The target is a DUF2017 family protein from Verrucomicrobiota.

Target sequence: MKILPTLEGGLRIDTEDDGDWKLLQTITHDAVSCDEHLALRLGNLITDEQVAADWREYIIPDLEEAFHADLAHVASSIAAARVECGGGPGPLWITREDAFHWYGSLNQARLALEEIHQFGPSEDLSPMGIPPQSRNAFLRSQFYCAIQSLLLEHVMR

Starting binder sequence: MIEKVKSLAKAFIKFLKEFFPISNDEFFEYEEFIDSNDDPEDLTDFVIELAERFLKKSSKSPFSPIFKKIAKFFLKFLKKEEKEE

Backbone model:
Amino acid sequence: MKILPTLEGGLRIDTEDDGDWKLLQTITHDAVSCDEHLALRLGNLITDEQVAADWREYIIPDLEEAFHADLAHVASSIAAARVECGGGPGPLWITREDAFHWYGSLNQARLALEEIHQFGPSEDLSPMGIPPQSRNAFLRSQFYCAIQSLLLEHVMR
Amino acid sequence: MIEKVKSLAKAFIKFLKEFFPISNDEFFEYEEFIDSNDDPEDLTDFVIELAERFLKKSSKSPFSPIFKKIAKFFLKFLKKEEKEE
Repeated sequence: MKILPTLEGGLRIDTEDDGDWKLLQTITHDAVSCDEHLALRLGNLITDEQVAADWREYIIPDLEEAFHADLAHVASSIAAARVECGGGPGPLWITREDAFHWYGSLNQARLALEEIHQFGPSEDLSPMGIPPQSRNAFLRSQFYCAIQSLLLEHVMR
Repeated sequence: MIEKVKSLAKAFIKFLKEFFPISNDEFFEYEEFIDSNDDPEDLTDFVIELAERFLKKSSKSPFSPIFKKIAKFFLKFLKKEEKEE
């Protein structure tokens, strides 16, 4: 899999095999893999029950709607491109207009993996510092972070 | 009162760390400022400054509209705690 900036100010993901398509589809699967929704989990940072109750009433509905829209967009884009390529090698295009849907979905996936696997706060962590059963998830999280960095550098300036 | 303000301010900087690429050093600086400041107005002003900074840095970010709403939410409660005697 190769990821390159486009002349139109987007990204192109060049898939090489079926494994690449499955890896891309894992983004949206990881994002919804926690039993608790992300909007609810973010409220767990709030210790004051009165504030937490208002979070659930006034913030969660808007967050859930926005998070769902991002995931739906990304999942549709991957599925459509995979079908167009017959499940074989081919491009997936991320336009400038699509970039924030992708960034948000990748962020949701990373946050879900962090919740499940508890990788730790160190930005210097290596795969060897991660328990064997969590290493694949850690590598996926690193992959999602790399795409977000390319989006920030080349598309979302 | 000051403990509630510090708790709210800490929750806000944790949201910043989840939504933006913030280094551990940068996060520790924010946390240290909150821990060392006992003036609720200064802590509220700090949250305002951070909200403005990251909204500016991320003007085209997909999280900018949601983040603005989250910032307003926290500031609502921080200002409420300031007014309580």

All structures here, and every judgment that binding rises, falls or holds steady, are computed rather than measured.

Step 1. Does F74N compromise recognition of the target?

Result: Yes, predicted recognition is severely compromised. The binder's F74, in helix 4, rests against target I46, whereas the variant cannot be placed reliably on the target. A small polar amide probably cannot replace this hydrophobic ring. The starting binder remains the working design.

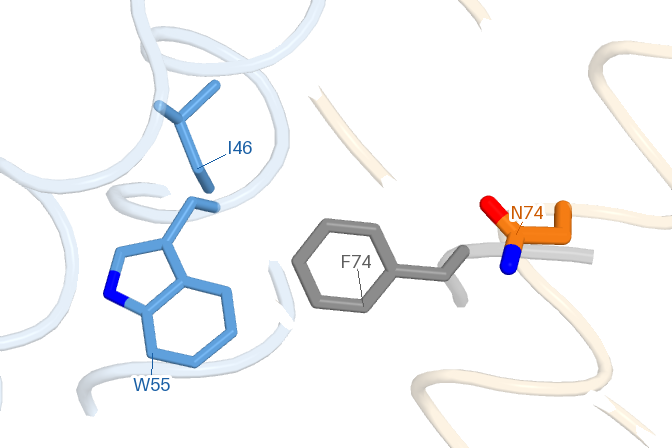
F74N laid onto the earlier pose, with the old side chain gray, the new one orange, and target I46 and W55 blue. Throughout, dashed lines are the polar contacts of just the one model drawn; only those that persist from model to model count as bonds in the text.

Step 2. With K14E and P62V, would the binder hold the target more firmly?

Result: No, it is predicted to hold less firmly. Binder position 14 still touches target L45 despite its reversed charge, while loop position 62 moves from target F100 to H101. Either change could be responsible, and neither is kept.

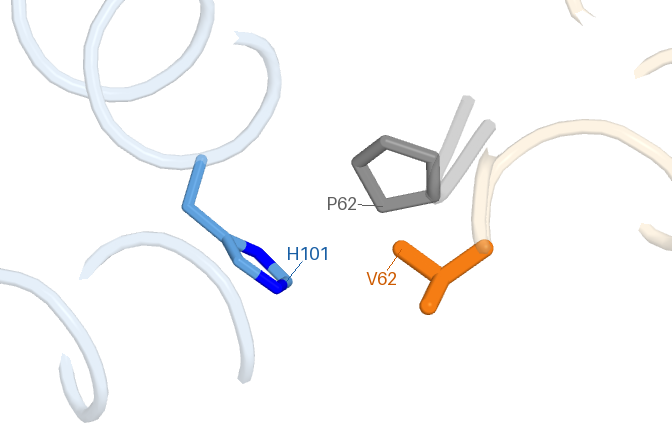
P62V beside target H101, with the old binder laid onto the new pose.

Step 3. Is binding gained or reduced with S23D?

Result: Neither; computed binding is essentially unchanged. This binder loop position makes no lasting target contact as serine or aspartate, which may explain the tolerance. S23 stays.

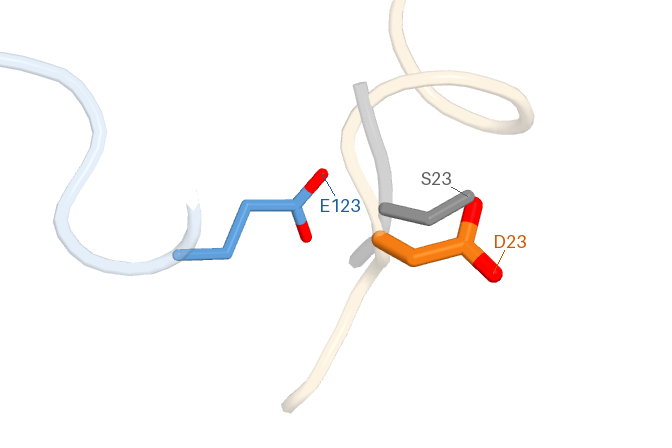
S23D shown with target E123.

Step 4. Do F19L and F77Q render the binder less effective at binding the target?

Result: Yes, less effective in the prediction. Binder F19 only grazes target Y103, and leucine grazes Y103 and N107. At binder position 77, glutamine keeps target V51 but loses the ring's contact with D54. That lost packing may be the cost, though the pair leaves this open. Both are discarded.

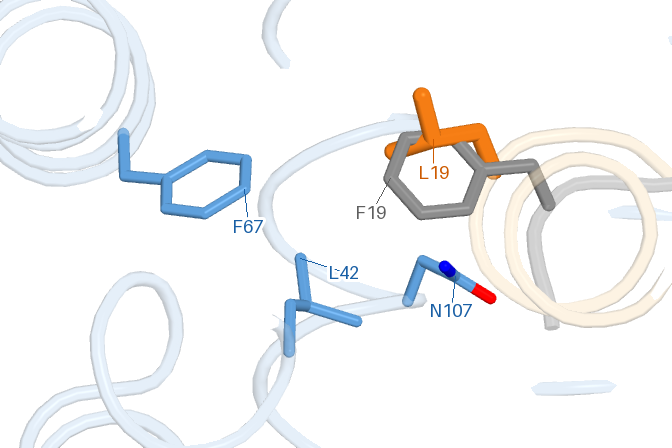
F19L with target L42, F67 and N107.

Step 5. Do F15I and S58L compromise recognition of the target?

Result: No, predicted recognition improves. Binder I15 keeps target L42 and W55 but gives up L45. In helix 3, binder L58 reaches target F100, where serine had no stable partner. The added hydrophobic contact plausibly helps, but the credit belongs to the pair, and both enter the working design.

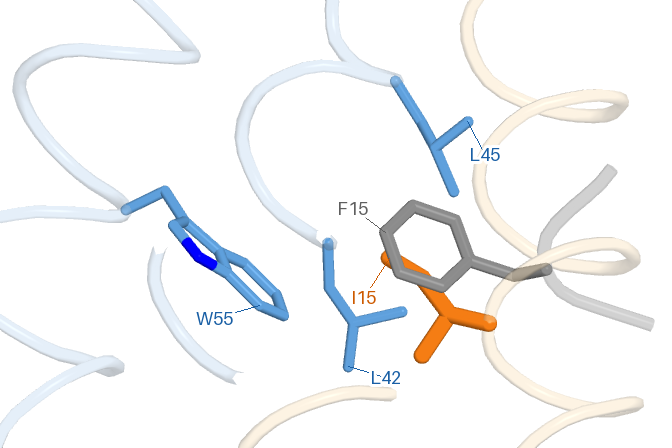
F15I with target L42, L45 and W55.

Step 6. Would L8F and F73W give the binder a firmer hold?

Result: No, the expected hold is far weaker. Binder L8 lies against target V51, and binder F73 against V51, D54, W55 and I59. With both enlarged, no convincing binding arrangement emerges, perhaps because the extra bulk does not fit. Both are dropped.

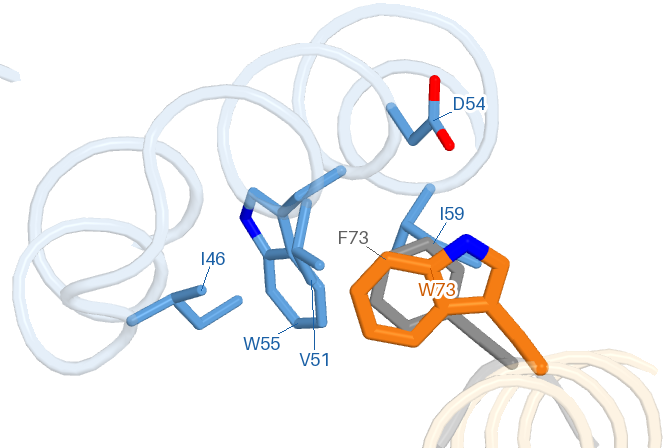
F73W with target I46, V51, D54, W55 and I59.

Step 7. Is binding gained or reduced with E18P and I66K?

Result: Reduced, by prediction. Binder E18 touches target L42 and L111 and has a backbone hydrogen bond to N107; proline keeps only L111 and adds F67. Binder position 66 trades contact with target D62 for a salt bridge to E65. Proline may distort helix 1, whose contacts with target T47 and V51 also disappear. Neither substitution is kept.

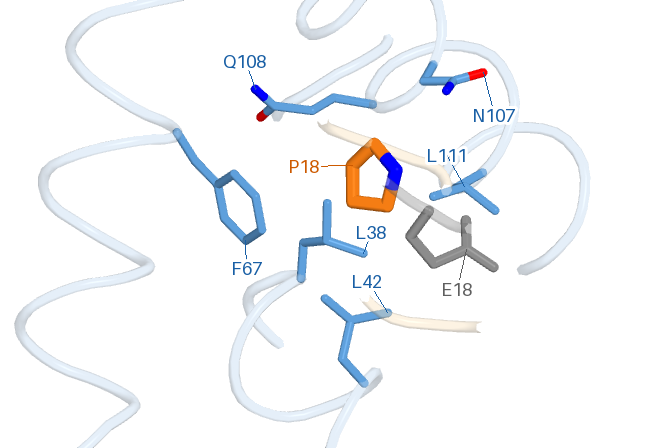
E18P with target L42, F67, N107 and L111.

Step 8. Does S61N make the binder less effective?

Result: No; it is modelled as about equally effective. Either side chain in this binder loop sits against target F100, and contacts lost elsewhere, with target D70 and W55, seem to cost little. S61 stays.

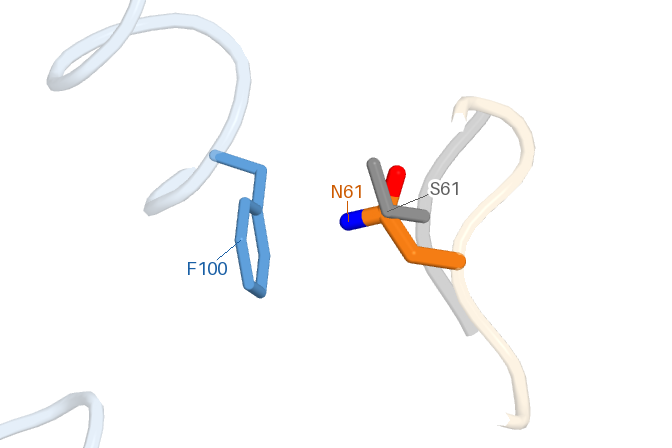
S61N beside target F100.

Step 9. Does K4G compromise recognition of the target?

Result: No, predicted recognition is about the same. Glycine removes the binder's salt bridge to target D48, suggesting that this charge pair contributes little. The working design keeps K4.

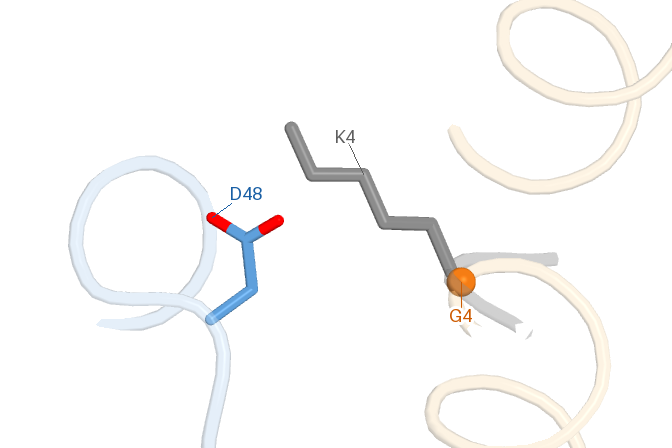
K4G with target D48.

Step 10. With F19L and K69L, would the binder hold on more firmly?

Result: Yes, far more firmly, as computed. Binder position 19, which by now touches target L63 and F67, shifts to L42 and F67. Binder L69 gives up lysine's salt bridge to target D62 and hydrogen bond to the Y58 backbone, lying against I59 and D62 instead. Binder A11 and I15 also gain target I46 and L45, respectively. Better hydrophobic fit seems to outweigh the lost polar bonds, although neither substitution is tested alone. Both are carried forward.

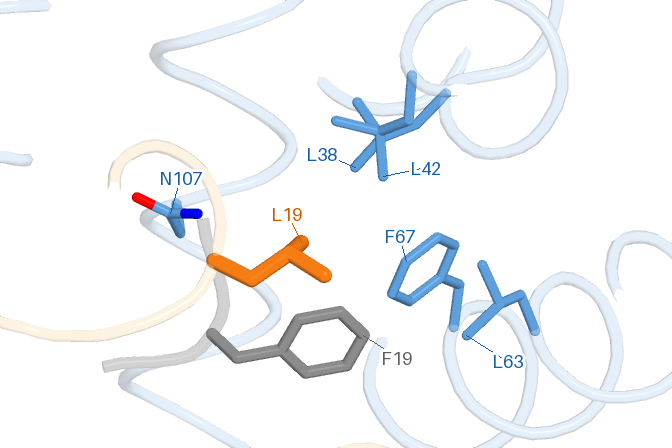
F19L with target L38, L42, L63, F67 and N107.

Step 11. Is binding gained or reduced with K14I?

Result: Predicted binding is sharply reduced. Isoleucine touches target L45 just as lysine does, but nearby binder residues A11, I15 and L19 lose target I46, L45 and L42, respectively. Although binder F74 gains target W55, the branched side chain may unsettle how helix 1 sits. K14 stays.

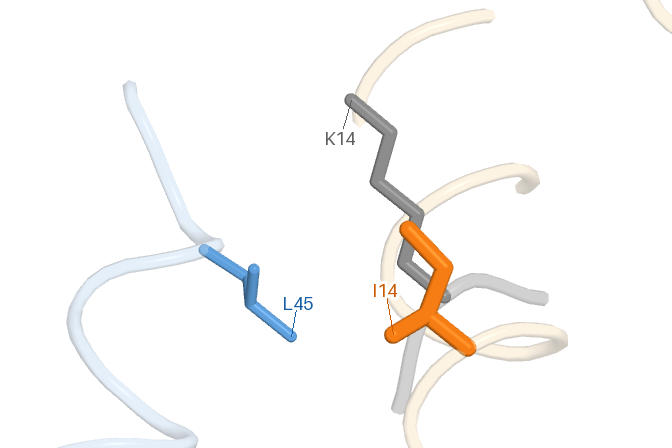
K14I beside target L45.

Step 12. Do L19K and I70N render the binder less effective?

Result: Yes, it is expected to be far less effective. Binder L19 covers target L42 and F67, and binder I70 meets W55; the variant has no dependable pose. Burying a charge or an amide against these nonpolar residues is probably costly. Both are rejected.

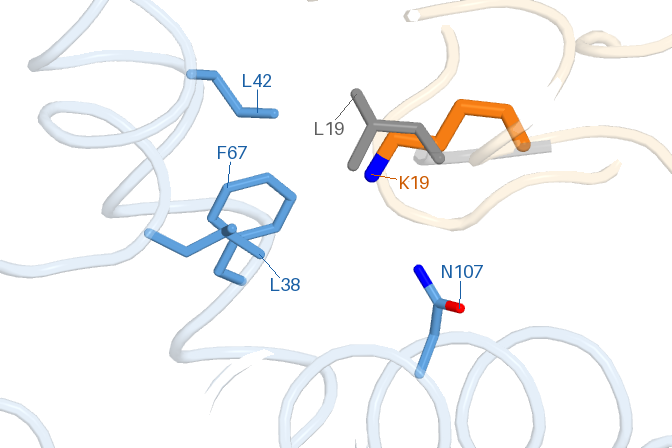
L19K laid onto the earlier pose, with target L38, L42, F67 and N107.

Step 13. Do F63M and F73I compromise recognition?

Result: Yes, modelled recognition suffers. Binder position 63 leaves target F100 and Y103 for L63, while binder position 73 keeps target D54 and I59 but loses V51 and W55. Despite new contacts elsewhere along helix 4, flat rings may suit these aromatic patches better. Both phenylalanines stay.

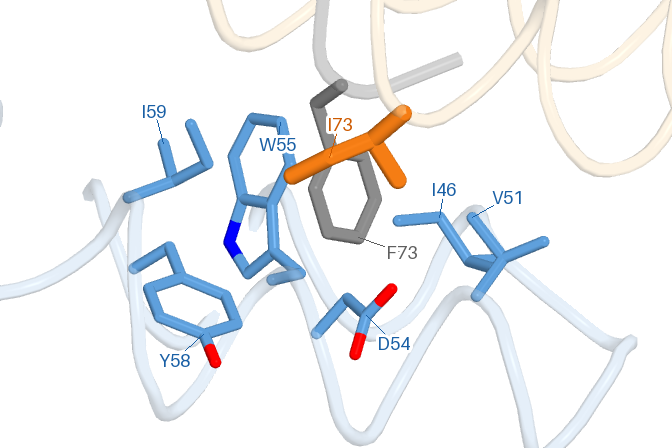
F73I with target V51, D54, W55 and I59.

Step 14. Would the binder grip more firmly with L19E and N24Q?

Result: No, far less firmly in the prediction. Binder L19 contacts target L42 and F67, binder N24 has no consistent partner, and the variant cannot be positioned with confidence. As in step 12, a charge at position 19 is a likely but unproven cause. Neither is kept.

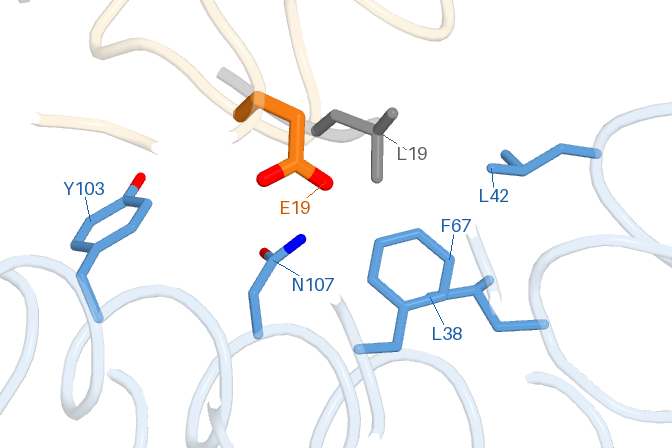
L19E laid onto the earlier pose, with target L38, L42, F67, Y103 and N107.

Step 15. Is binding gained or reduced with I66F and F73Y?

Result: Computed binding is greatly reduced. The binder shifts, and its position 66 leaves target L63 and A66 for W55. Binder Y73 hydrogen-bonds to target D54 but loses W55 and I59, and binder F63 leaves target F100 and Y103. The added bulk, the hydroxyl or both may pull helix 4 out of place. Both are dropped.

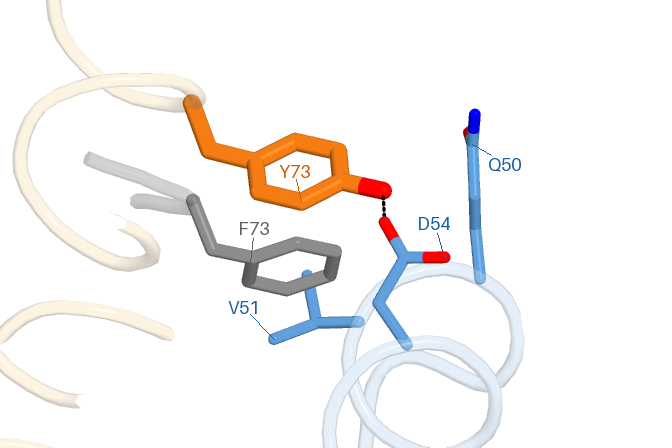
F73Y with target Q50, V51 and D54, the old binder laid onto the new pose.

Step 16. Do L8D and P21Y make the binder less effective?

Result: Yes, it is predicted to be less effective. Binder position 8 swaps contact with target V51 for a probably repulsive approach to D48. Binder P21 rests on target Y103 and L152, whereas tyrosine merely brushes N107. Either could hurt, and the working design takes neither.

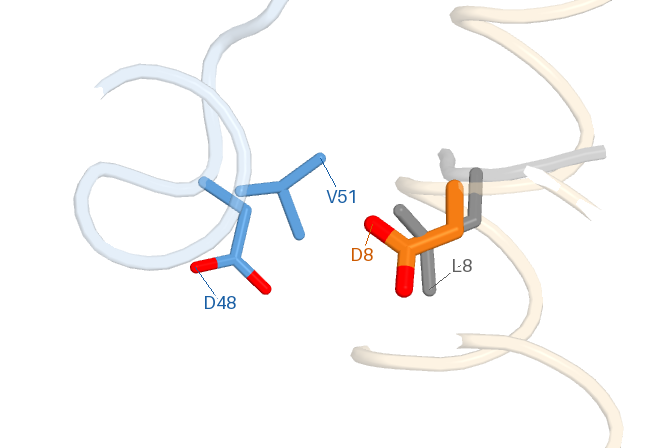
L8D with target D48 and V51.

Step 17. Does I66R compromise recognition of the target?

Result: No, predicted recognition improves. Binder I66 touches target L63 and A66; arginine keeps A66 and adds a salt bridge to D70, while binder I70 picks up target L63. Arginine's long stem seems to preserve packing while delivering its charge. The lysine of step 7 pairs with target E65 instead and comes with E18P, so it is no direct comparison. I66R joins the working design.

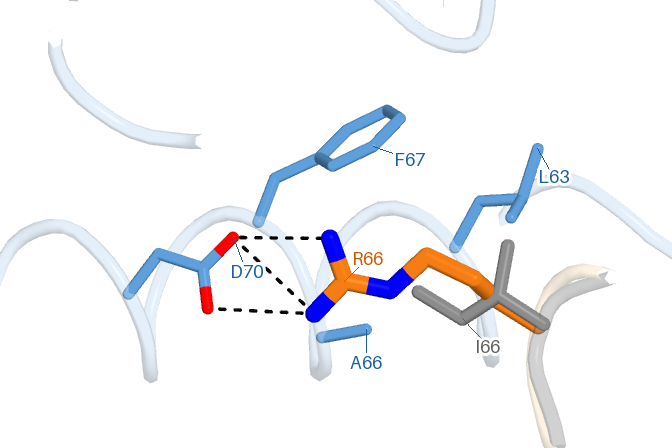
I66R with target L63, A66, F67 and D70.

Step 18. With P62V alone, would the binder hold more firmly?

Result: No, about as firmly as before, by prediction. Proline and valine both contact target F100 and H101. This hints that K14E is the liability in step 2, though the surrounding design has since changed. P62 stays.

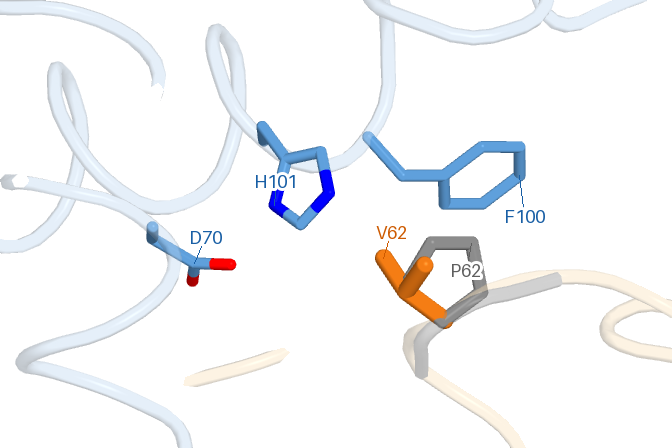
P62V with target D70, F100 and H101.

The best design comes from step 17 and carries F15I, F19L, S58L, I66R and K69L. Its interface is modelled with confidence, and it is predicted to bind far better than the start.

Final binder sequence: MIEKVKSLAKAFIKILKELFPISNDEFFEYEEFIDSNDDPEDLTDFVIELAERFLKKLSKSPFSPRFKLIAKFFLKFLKKEEKEE

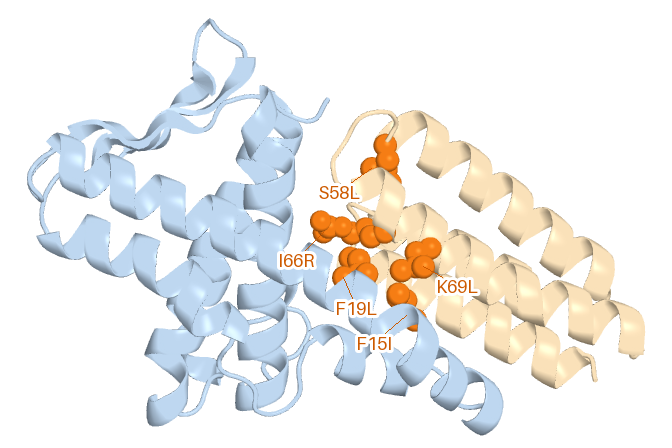
The final complex, with the target pale blue, the binder pale orange and the side chains that differ from the start as orange spheres.

Against this target, the predictions favor a mostly hydrophobic face on binder helices 1 and 4. Aliphatic side chains at binder positions 8, 15, 19, 69 and 70 cover target L42, L45, I46, V51, W55, I59, L63 and F67. Phenylalanine is favored at binder position 74, against target I46, and, on the evidence of paired substitutions, at 63, 73 and 77. Around this core, the preferred binder has arginine at 66 to reach target D70 and retains K14 and P21. Binder L58 arrives in a favorable pair but is not among the final contacts, while positions 4, 23, 61 and 62 tolerate the changes tried.

The predictions argue against asparagine at binder position 74 and isoleucine at 14. Less certainly, since these come in pairs, they disfavor charged or polar residues at 8, 19, 70 and 77, bulkier aromatics at 8, 66 and 73, and proline at 18 in helix 1.